# Substitutions in a minibinder against a TfoX domain protein

The target is a TfoX N-terminal domain-containing protein from a Rhodospirillales bacterium.

Target sequence: MAGTHVADLQSLISRMAPKMGDGVRLECKRFFSGAAAYADGRIFMTLTPAGLALKLPEHGRATLMAAGGRPLRYFPNAPVKKEYVLCPSELGDEALAHWIALSVTFVQRKP

Starting binder sequence: SRERRLRDRIAEELRRLYEYAGDLRRGREVEREIRRARNLREIREILRRRGESYEVVEDVIEAEQ

Predicted complex (target, then binder):
């Protein structure tokens, strides 16, 4: 159901964009058979059969893991994607906006 | 060679990304294209033409170092 991933992620971005302020351009695109979101051309979030995952700095990853997040593997036996965490399924919009904002800041500061 | 192993690893990873999502045809197509690539520049171009992120390739490269 790759088409539904793009639609779902685009919908999420549309809800979150007003909460991010005016300085960042968010885009949603196909990511293989899932979807990915980009902040000023830098990937920061994916939505795939594995779930919703955010690219985060090390401290953010540790905190989200403690709150129910999990390591990201895109398929069984795949390598863990070190900079990502799968979000817990029960995050409300306020909590998710916080994590998305942290993720966007993280990828924009990368070299 | 190390470069051949890296290319084959990349091809397998990308194929499986599509297969896990149920897109067996695109998985095979991408695998074939990557296995024909002569270097990382050609792989980057393949992904760019397909509108796909190069990040998965970067992850494989980092893991092999």
């Amino acid at each position: 159901m790759a088409g539904t991933h793009v639609a779902d992620l685009q919908s999420l971005i549309s809800r979150m964009a007003p909460k991010m302020g005016d300085g960042v351009r968010l885009e949603c695109k196909r990511f293989f058979s899932g979807a990915a979101a980009y902040a000023d051309g830098r990937i920061f979030m994916t939505l795939t059969p594995a779930g919703l995952a955010l690219k985060l700095p090390e401290h953010g990853r540790a905190t989200l893991m403690a709150a129910g997040g999990r390591p990201l593997r895109y398929f069984p036996n795949a390598p863990v994607k070190k900079e990502y965490v799968l979000c817990p399924s029960e995050l409300g919009d306020e909590a998710l906006a916080h994590w998305i904002a942290l993720s966007v800041t993280f990828v924009q500061r990368k070299p | 060679s190390r470069e051949r192993r890296l290319r084959d690893r990349i091809a397998e990873e990308l194929r499986r990304l599509y297969e896990y999502a149920g897109d067996l045809r695109r998985g095979r197509e991408v695998e074939r294209e990557i296995r024909r690539a002569r270097n990382l520049r050609e792989i980057r171009e393949i992904l760019r033409r397909r509108g796909e992120s190069y990040e998965v390739v970067e992850d494989v490269i980092e893991a092999e170092q």

All structures and binding effects here are computed rather than measured, and may be mistaken.

## The binder's fourth helix and flanking loops

Round 1. If S53M is made, the binder is predicted to bind worse than the starting design, our baseline. S53 lies in a loop against the target's F31. With methionine, the model cannot place the binder reliably, so crowding by the longer side chain is only a guess. Serine stays.

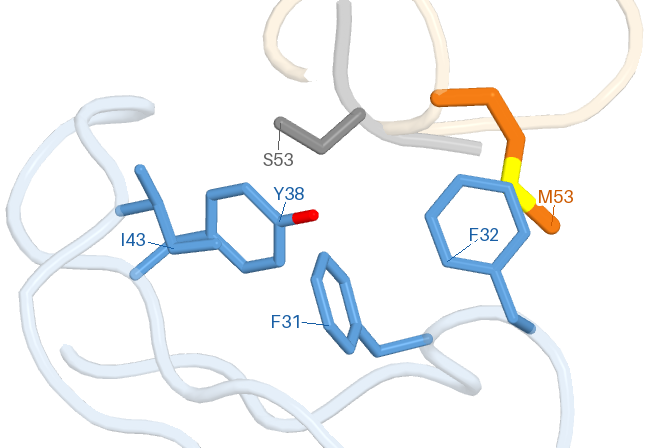
S53M laid onto the earlier pose, with the old side chain gray, the new one orange, and target F31, F32, Y38 and I43 blue. In every panel, a dashed line is a polar contact in that particular model; the text counts only contacts that most of the models share.

Round 2. With E55R, predicted binding weakens. E55, in helix 4, forms a salt bridge with target K55 and a hydrogen bond with target Y84, although it also lies near the target's acidic E83. Arginine yields no trustworthy pose. Repulsion from K55 plausibly outweighs any attraction to E83, and the substitution is dropped.

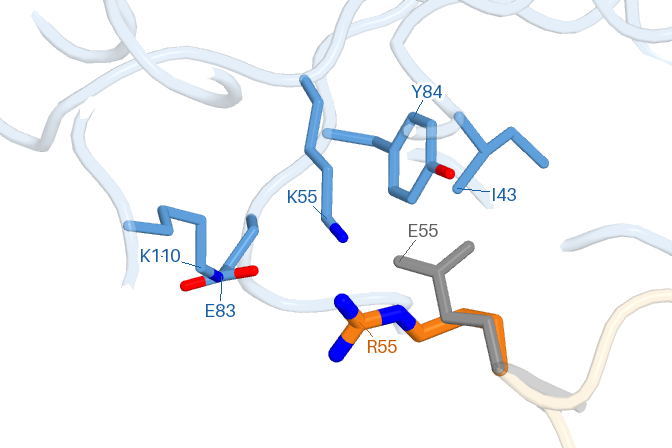
E55R laid onto the earlier pose, near target K55, E83 and Y84.

Round 3. E62D makes modelled binding about the same. The loop glutamate pairs with target K82, whereas the shorter aspartate finds no lasting partner. That salt bridge appears to contribute little, and the baseline is unchanged.

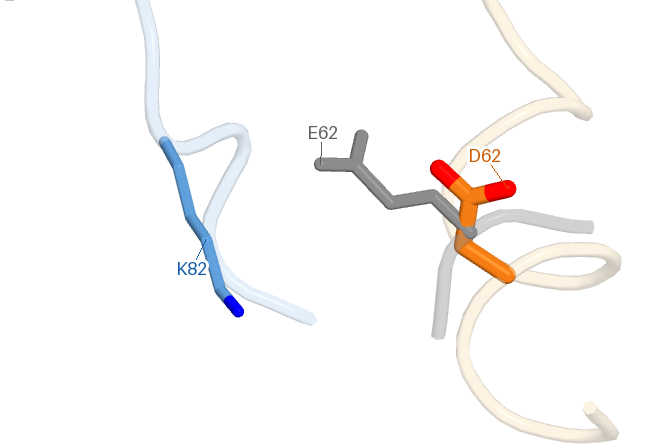
E62D beside target K82.

## The first helix and the loop after it

Round 4. If E13K is made, the binder is expected to bind about equally well. Lysine keeps this helix 1 position against target F75 but gives up the salt bridge to target K81. The pose shifts: target Y74 trades binder L17 for V56, binder R16 leaves target F75, and binder E52 unpairs from target R30. Negative charge seems dispensable here, but E13 stays.

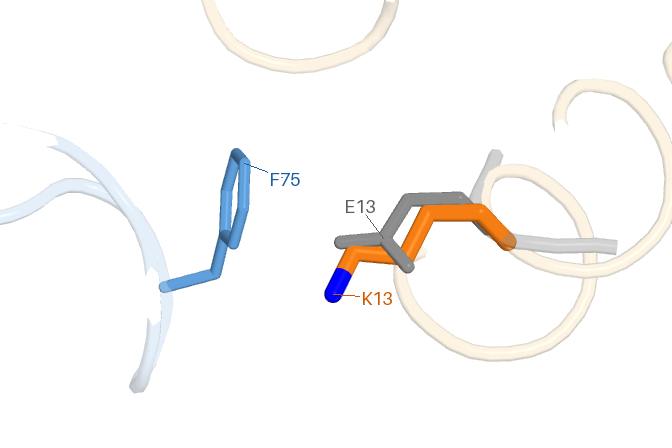
E13K beside target F75, with the old binder laid onto the new pose.

Round 5. With E13F, predicted binding improves. Phenylalanine also forfeits the bridge to target K81, but rests against the target's P79 as well as F75. Binder R16 gains a hydrogen bond to the backbone of target P76, the binder's E55 backbone bonds to K81, and binder V56 meets target Y74. An aromatic ring probably suits this nonpolar loop better than either charged side chain. E13F joins the baseline.

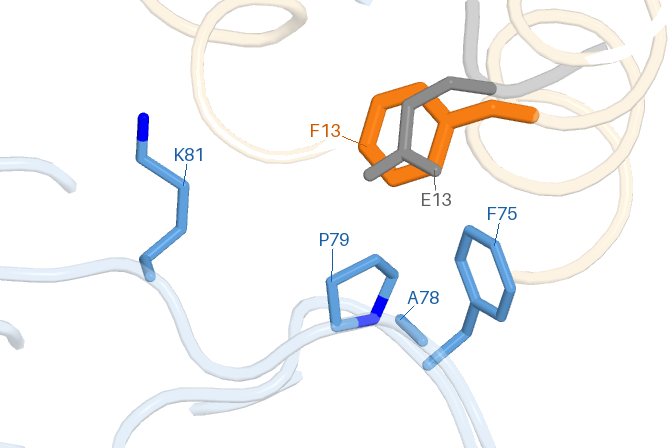
E13F among target F75, A78, P79 and K81.

Round 6. D23E makes no appreciable difference to computed binding. This loop aspartate only grazes target S33, and glutamate brushes target A2 instead. The position looks peripheral, and D23 is retained.

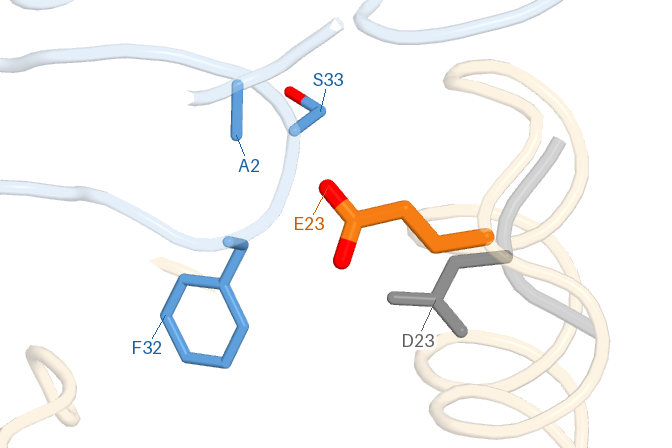
D23E with target A2, F32 and S33.

## Around the target's strands

Round 7. If S53N is made, binding is predicted to stay about level. Asparagine leans on target F31 as serine does, while binder D59 stops resting against target K82. Given the methionine result, the site may prefer compact polar residues. The baseline keeps serine.

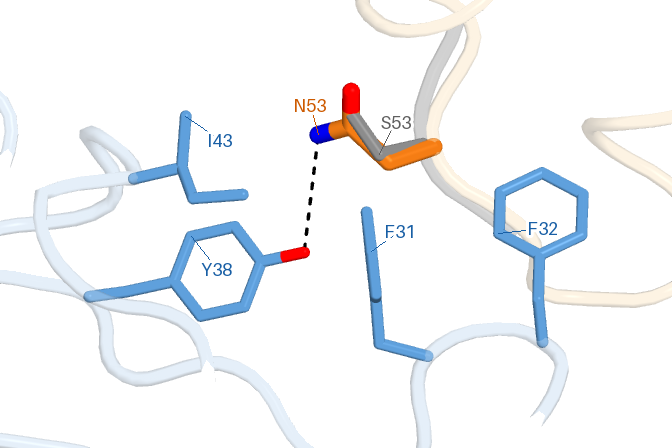
S53N near target F31, F32, Y38 and I43.

Round 8. With E55D, modelled binding improves. Aspartate preserves the links to target K55 and Y84 and the backbone hydrogen bond to target K81, then adds a salt bridge to K81 and contact with target I43. Elsewhere, binder E52 loses its bridge to target R30, and binder D59 its packing against target K82. The shorter acid seems to fit better between K55 and K81, consistent with arginine faring poorly here. E55D is carried forward alongside E13F.

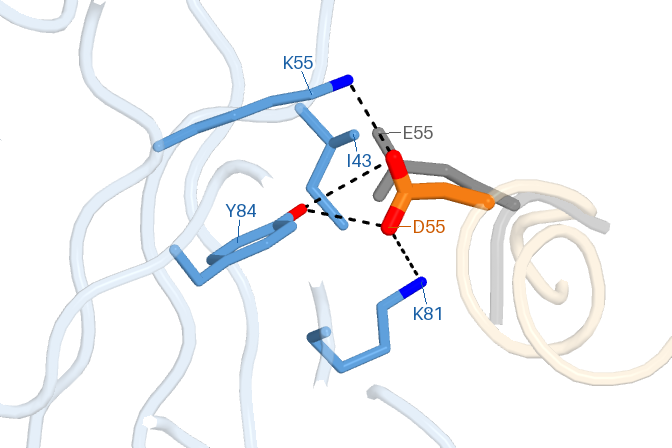
E55D among target I43, K55, K81 and Y84.

## Facing target R30, F32 and S33

Round 9. D23E, tried on the updated baseline, makes predicted binding essentially no different. Glutamate skims both A2 and S33 of the target, where aspartate skims only S33. Such glancing contacts apparently count for little, and D23 stays.

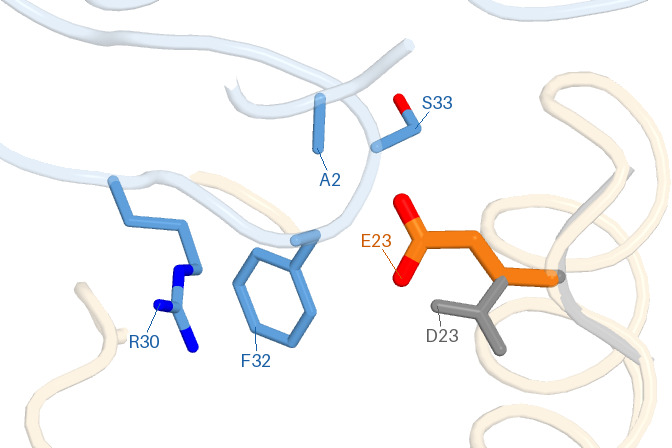
D23E with target A2, R30, F32 and S33.

Round 10. If Y18H is made, the binder is expected to bind worse. Histidine in helix 1 still touches target F32, as tyrosine does, but binder E52 loses its hydrogen bond to the F32 backbone. The smaller, more polar ring may support this loop less well. Tyrosine is kept.

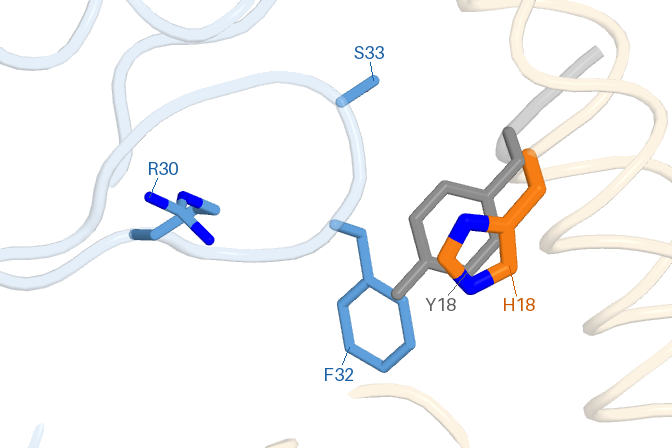
Y18H near target R30, F32 and S33.

Round 11. With Y18A, computed binding weakens. Alanine has no persistent contact with the target. Binder V30 now meets target F32, while binder V56 parts from target Y74. Both substitutions at position 18 suggest that a large ring against F32 is useful, so Y18 remains.

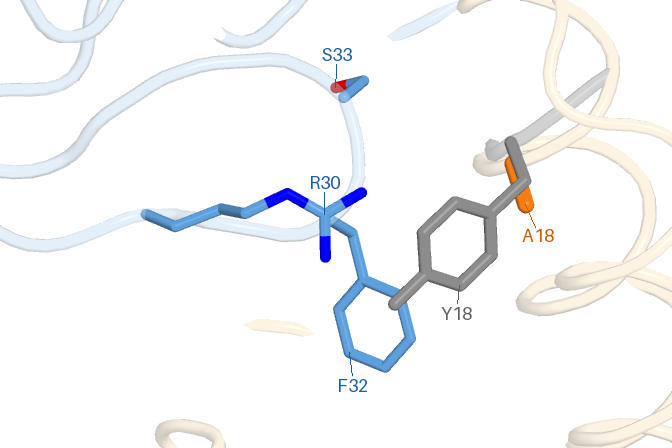
Y18A near target R30, F32 and S33.

Round 12. R26V makes predicted binding much weaker. R26, in helix 2, sits close to the target's R30, a seemingly unfavorable meeting of positive charges. Valine removes it and makes no stable target contact, and binder E52 regains its salt bridge to R30. These contacts do not explain the large loss. Arginine stays.

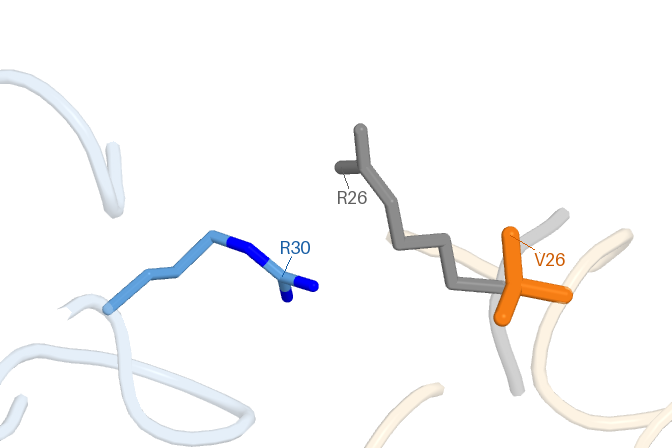
R26V beside target R30.

Round 13. If L47N is made, the binder is predicted to bind far worse. Leucine in helix 3 presses against target F32, which asparagine hardly reaches. Binder D55 also loses its contact with target I43, its salt bridge to target K81 and its hydrogen bond to target Y84. A polar amide in this hydrophobic cluster may unsettle the wider interface. L47 is retained.

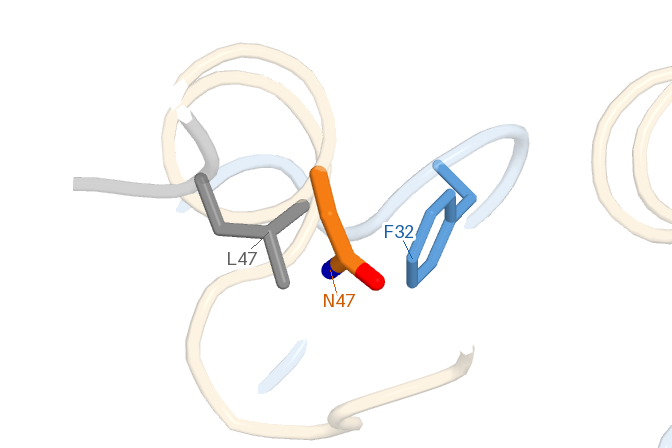
L47N beside target F32.

## Acidic residues in and before the fourth helix

Round 14. With D59K, modelled binding weakens sharply. D59 pairs with target K81 and hydrogen-bonds to the backbone of target K82. Lysine bonds to the backbone of target G41 instead, and the pose shifts. New contacts form, including binder F13 with target Y74, but binder L17 leaves target Y74 and F75. Reversing the charge beside the target's lysines probably drives the rearrangement. D59 stays.

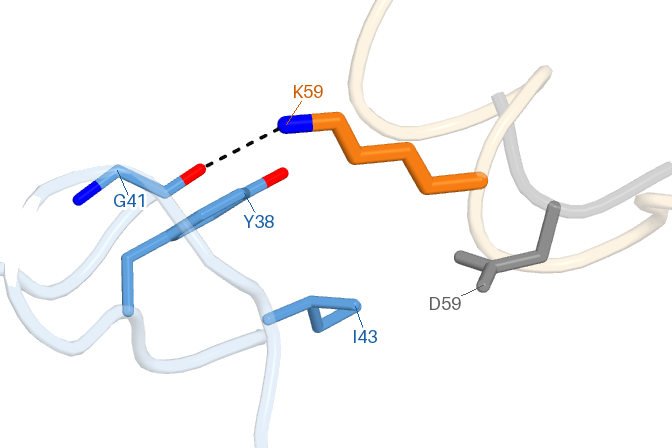
D59K with target Y38, G41 and I43, the old binder laid onto the new pose.

Round 15. E52D makes predicted binding weaker. The shorter loop residue keeps its packing and backbone hydrogen bond with target F32 and gains a salt bridge to target R30, but no longer lies against target F31. The backbone of binder R50 also bonds to R30. Losing F31 may cost more than these polar additions return, and E52 is kept.

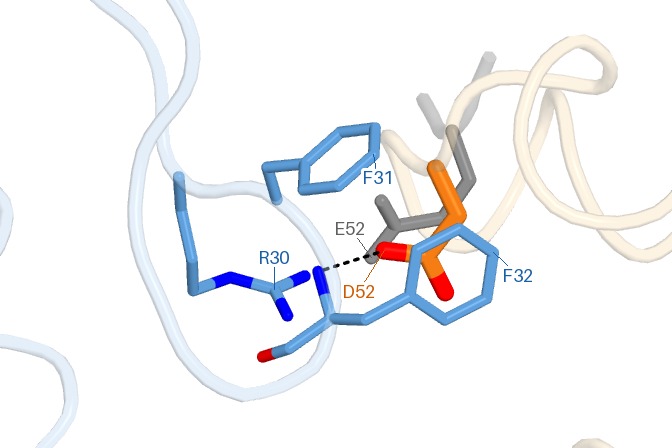
E52D next to target R30, F31 and F32.

## The first helix against the target's aromatic residues

Round 16. If L17E is made, the binder is expected to bind far worse. L17 nestles among target F32, Y74 and F75. The glutamate variant has no dependable placement, so its contacts are unknown, but burying a charge among those rings is likely to be costly. Leucine remains.

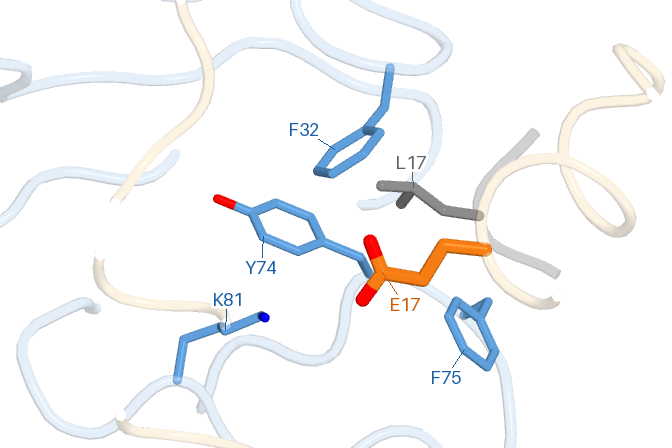
L17E with target F32, Y74, F75 and K81.

Round 17. With L14A, predicted binding improves greatly. Alanine touches target F32 just as leucine does, but the binder settles into a different pose. Binder F13 leaves target P79 and gains target F31, F32 and Y74, while binder L17 gives up F32 and F75. Trimming the side chain probably lets helix 1 reseat with F13 deeper among the aromatic rings. L14A joins the baseline.

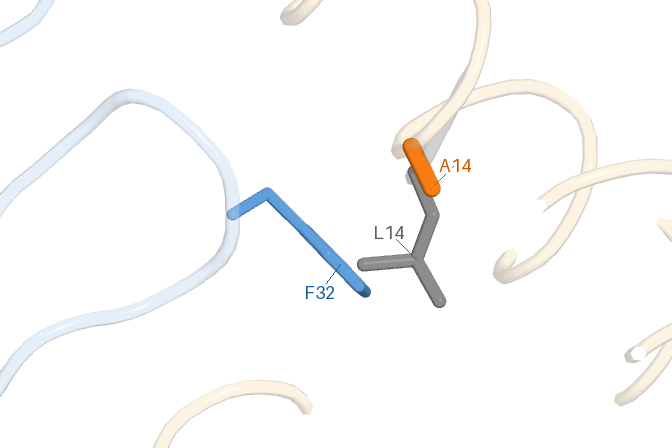
L14A beside target F32, with the old binder laid onto the new pose.

## The whole interface

The best design is E13F+L14A+E55D. It is predicted to bind far better than the start, and its interface is modelled with confidence.

Final binder sequence: SRERRLRDRIAEFARRLYEYAGDLRRGREVEREIRRARNLREIREILRRRGESYDVVEDVIEAEQ

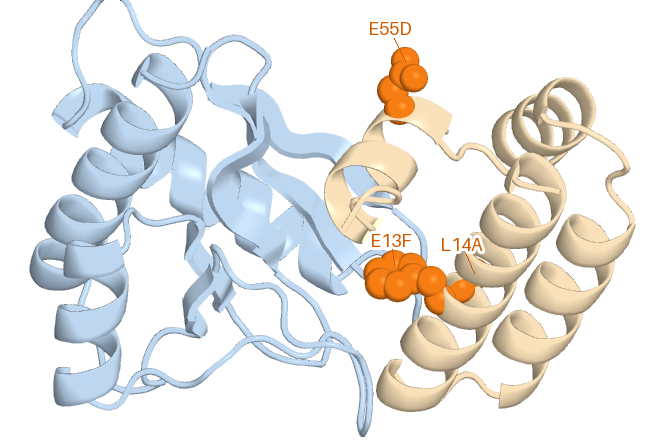
The final complex, with the target pale blue, the binder pale orange and the side chains of E13F+L14A+E55D as orange spheres.

The predictions favor a binder that covers the target's F31, F32, Y74 and F75 with well-fitted nonpolar side chains. Helix 1 carries much of this, with an aromatic ring at 13, a small residue at 14, leucine at 17 and a large ring at 18. Binder L47 adds hydrophobic cover for F32. Binder Y20, V56, V57 and V60 also line this patch, though no substitution tests them.

Around that core, the predictions favor acids at binder positions 52, 55 and 59, and length matters: glutamate does better at 52, aspartate at 55. These preferences come from before the L14A shift. In the final pose, D55 is no longer among the main contacts, D59 meets target Y38 and I43, and binder E62 pairs with target K81. Binder R26 is worth keeping, for reasons the contacts leave unclear.

The changes to avoid in the binder are positive charge at 55 or 59, polar or charged replacements for the leucines at 17 and 47, a smaller residue at 18 and methionine at 53. An added salt bridge does not by itself ensure better predicted binding, and the largest gain comes with a smaller side chain at the aromatic patch.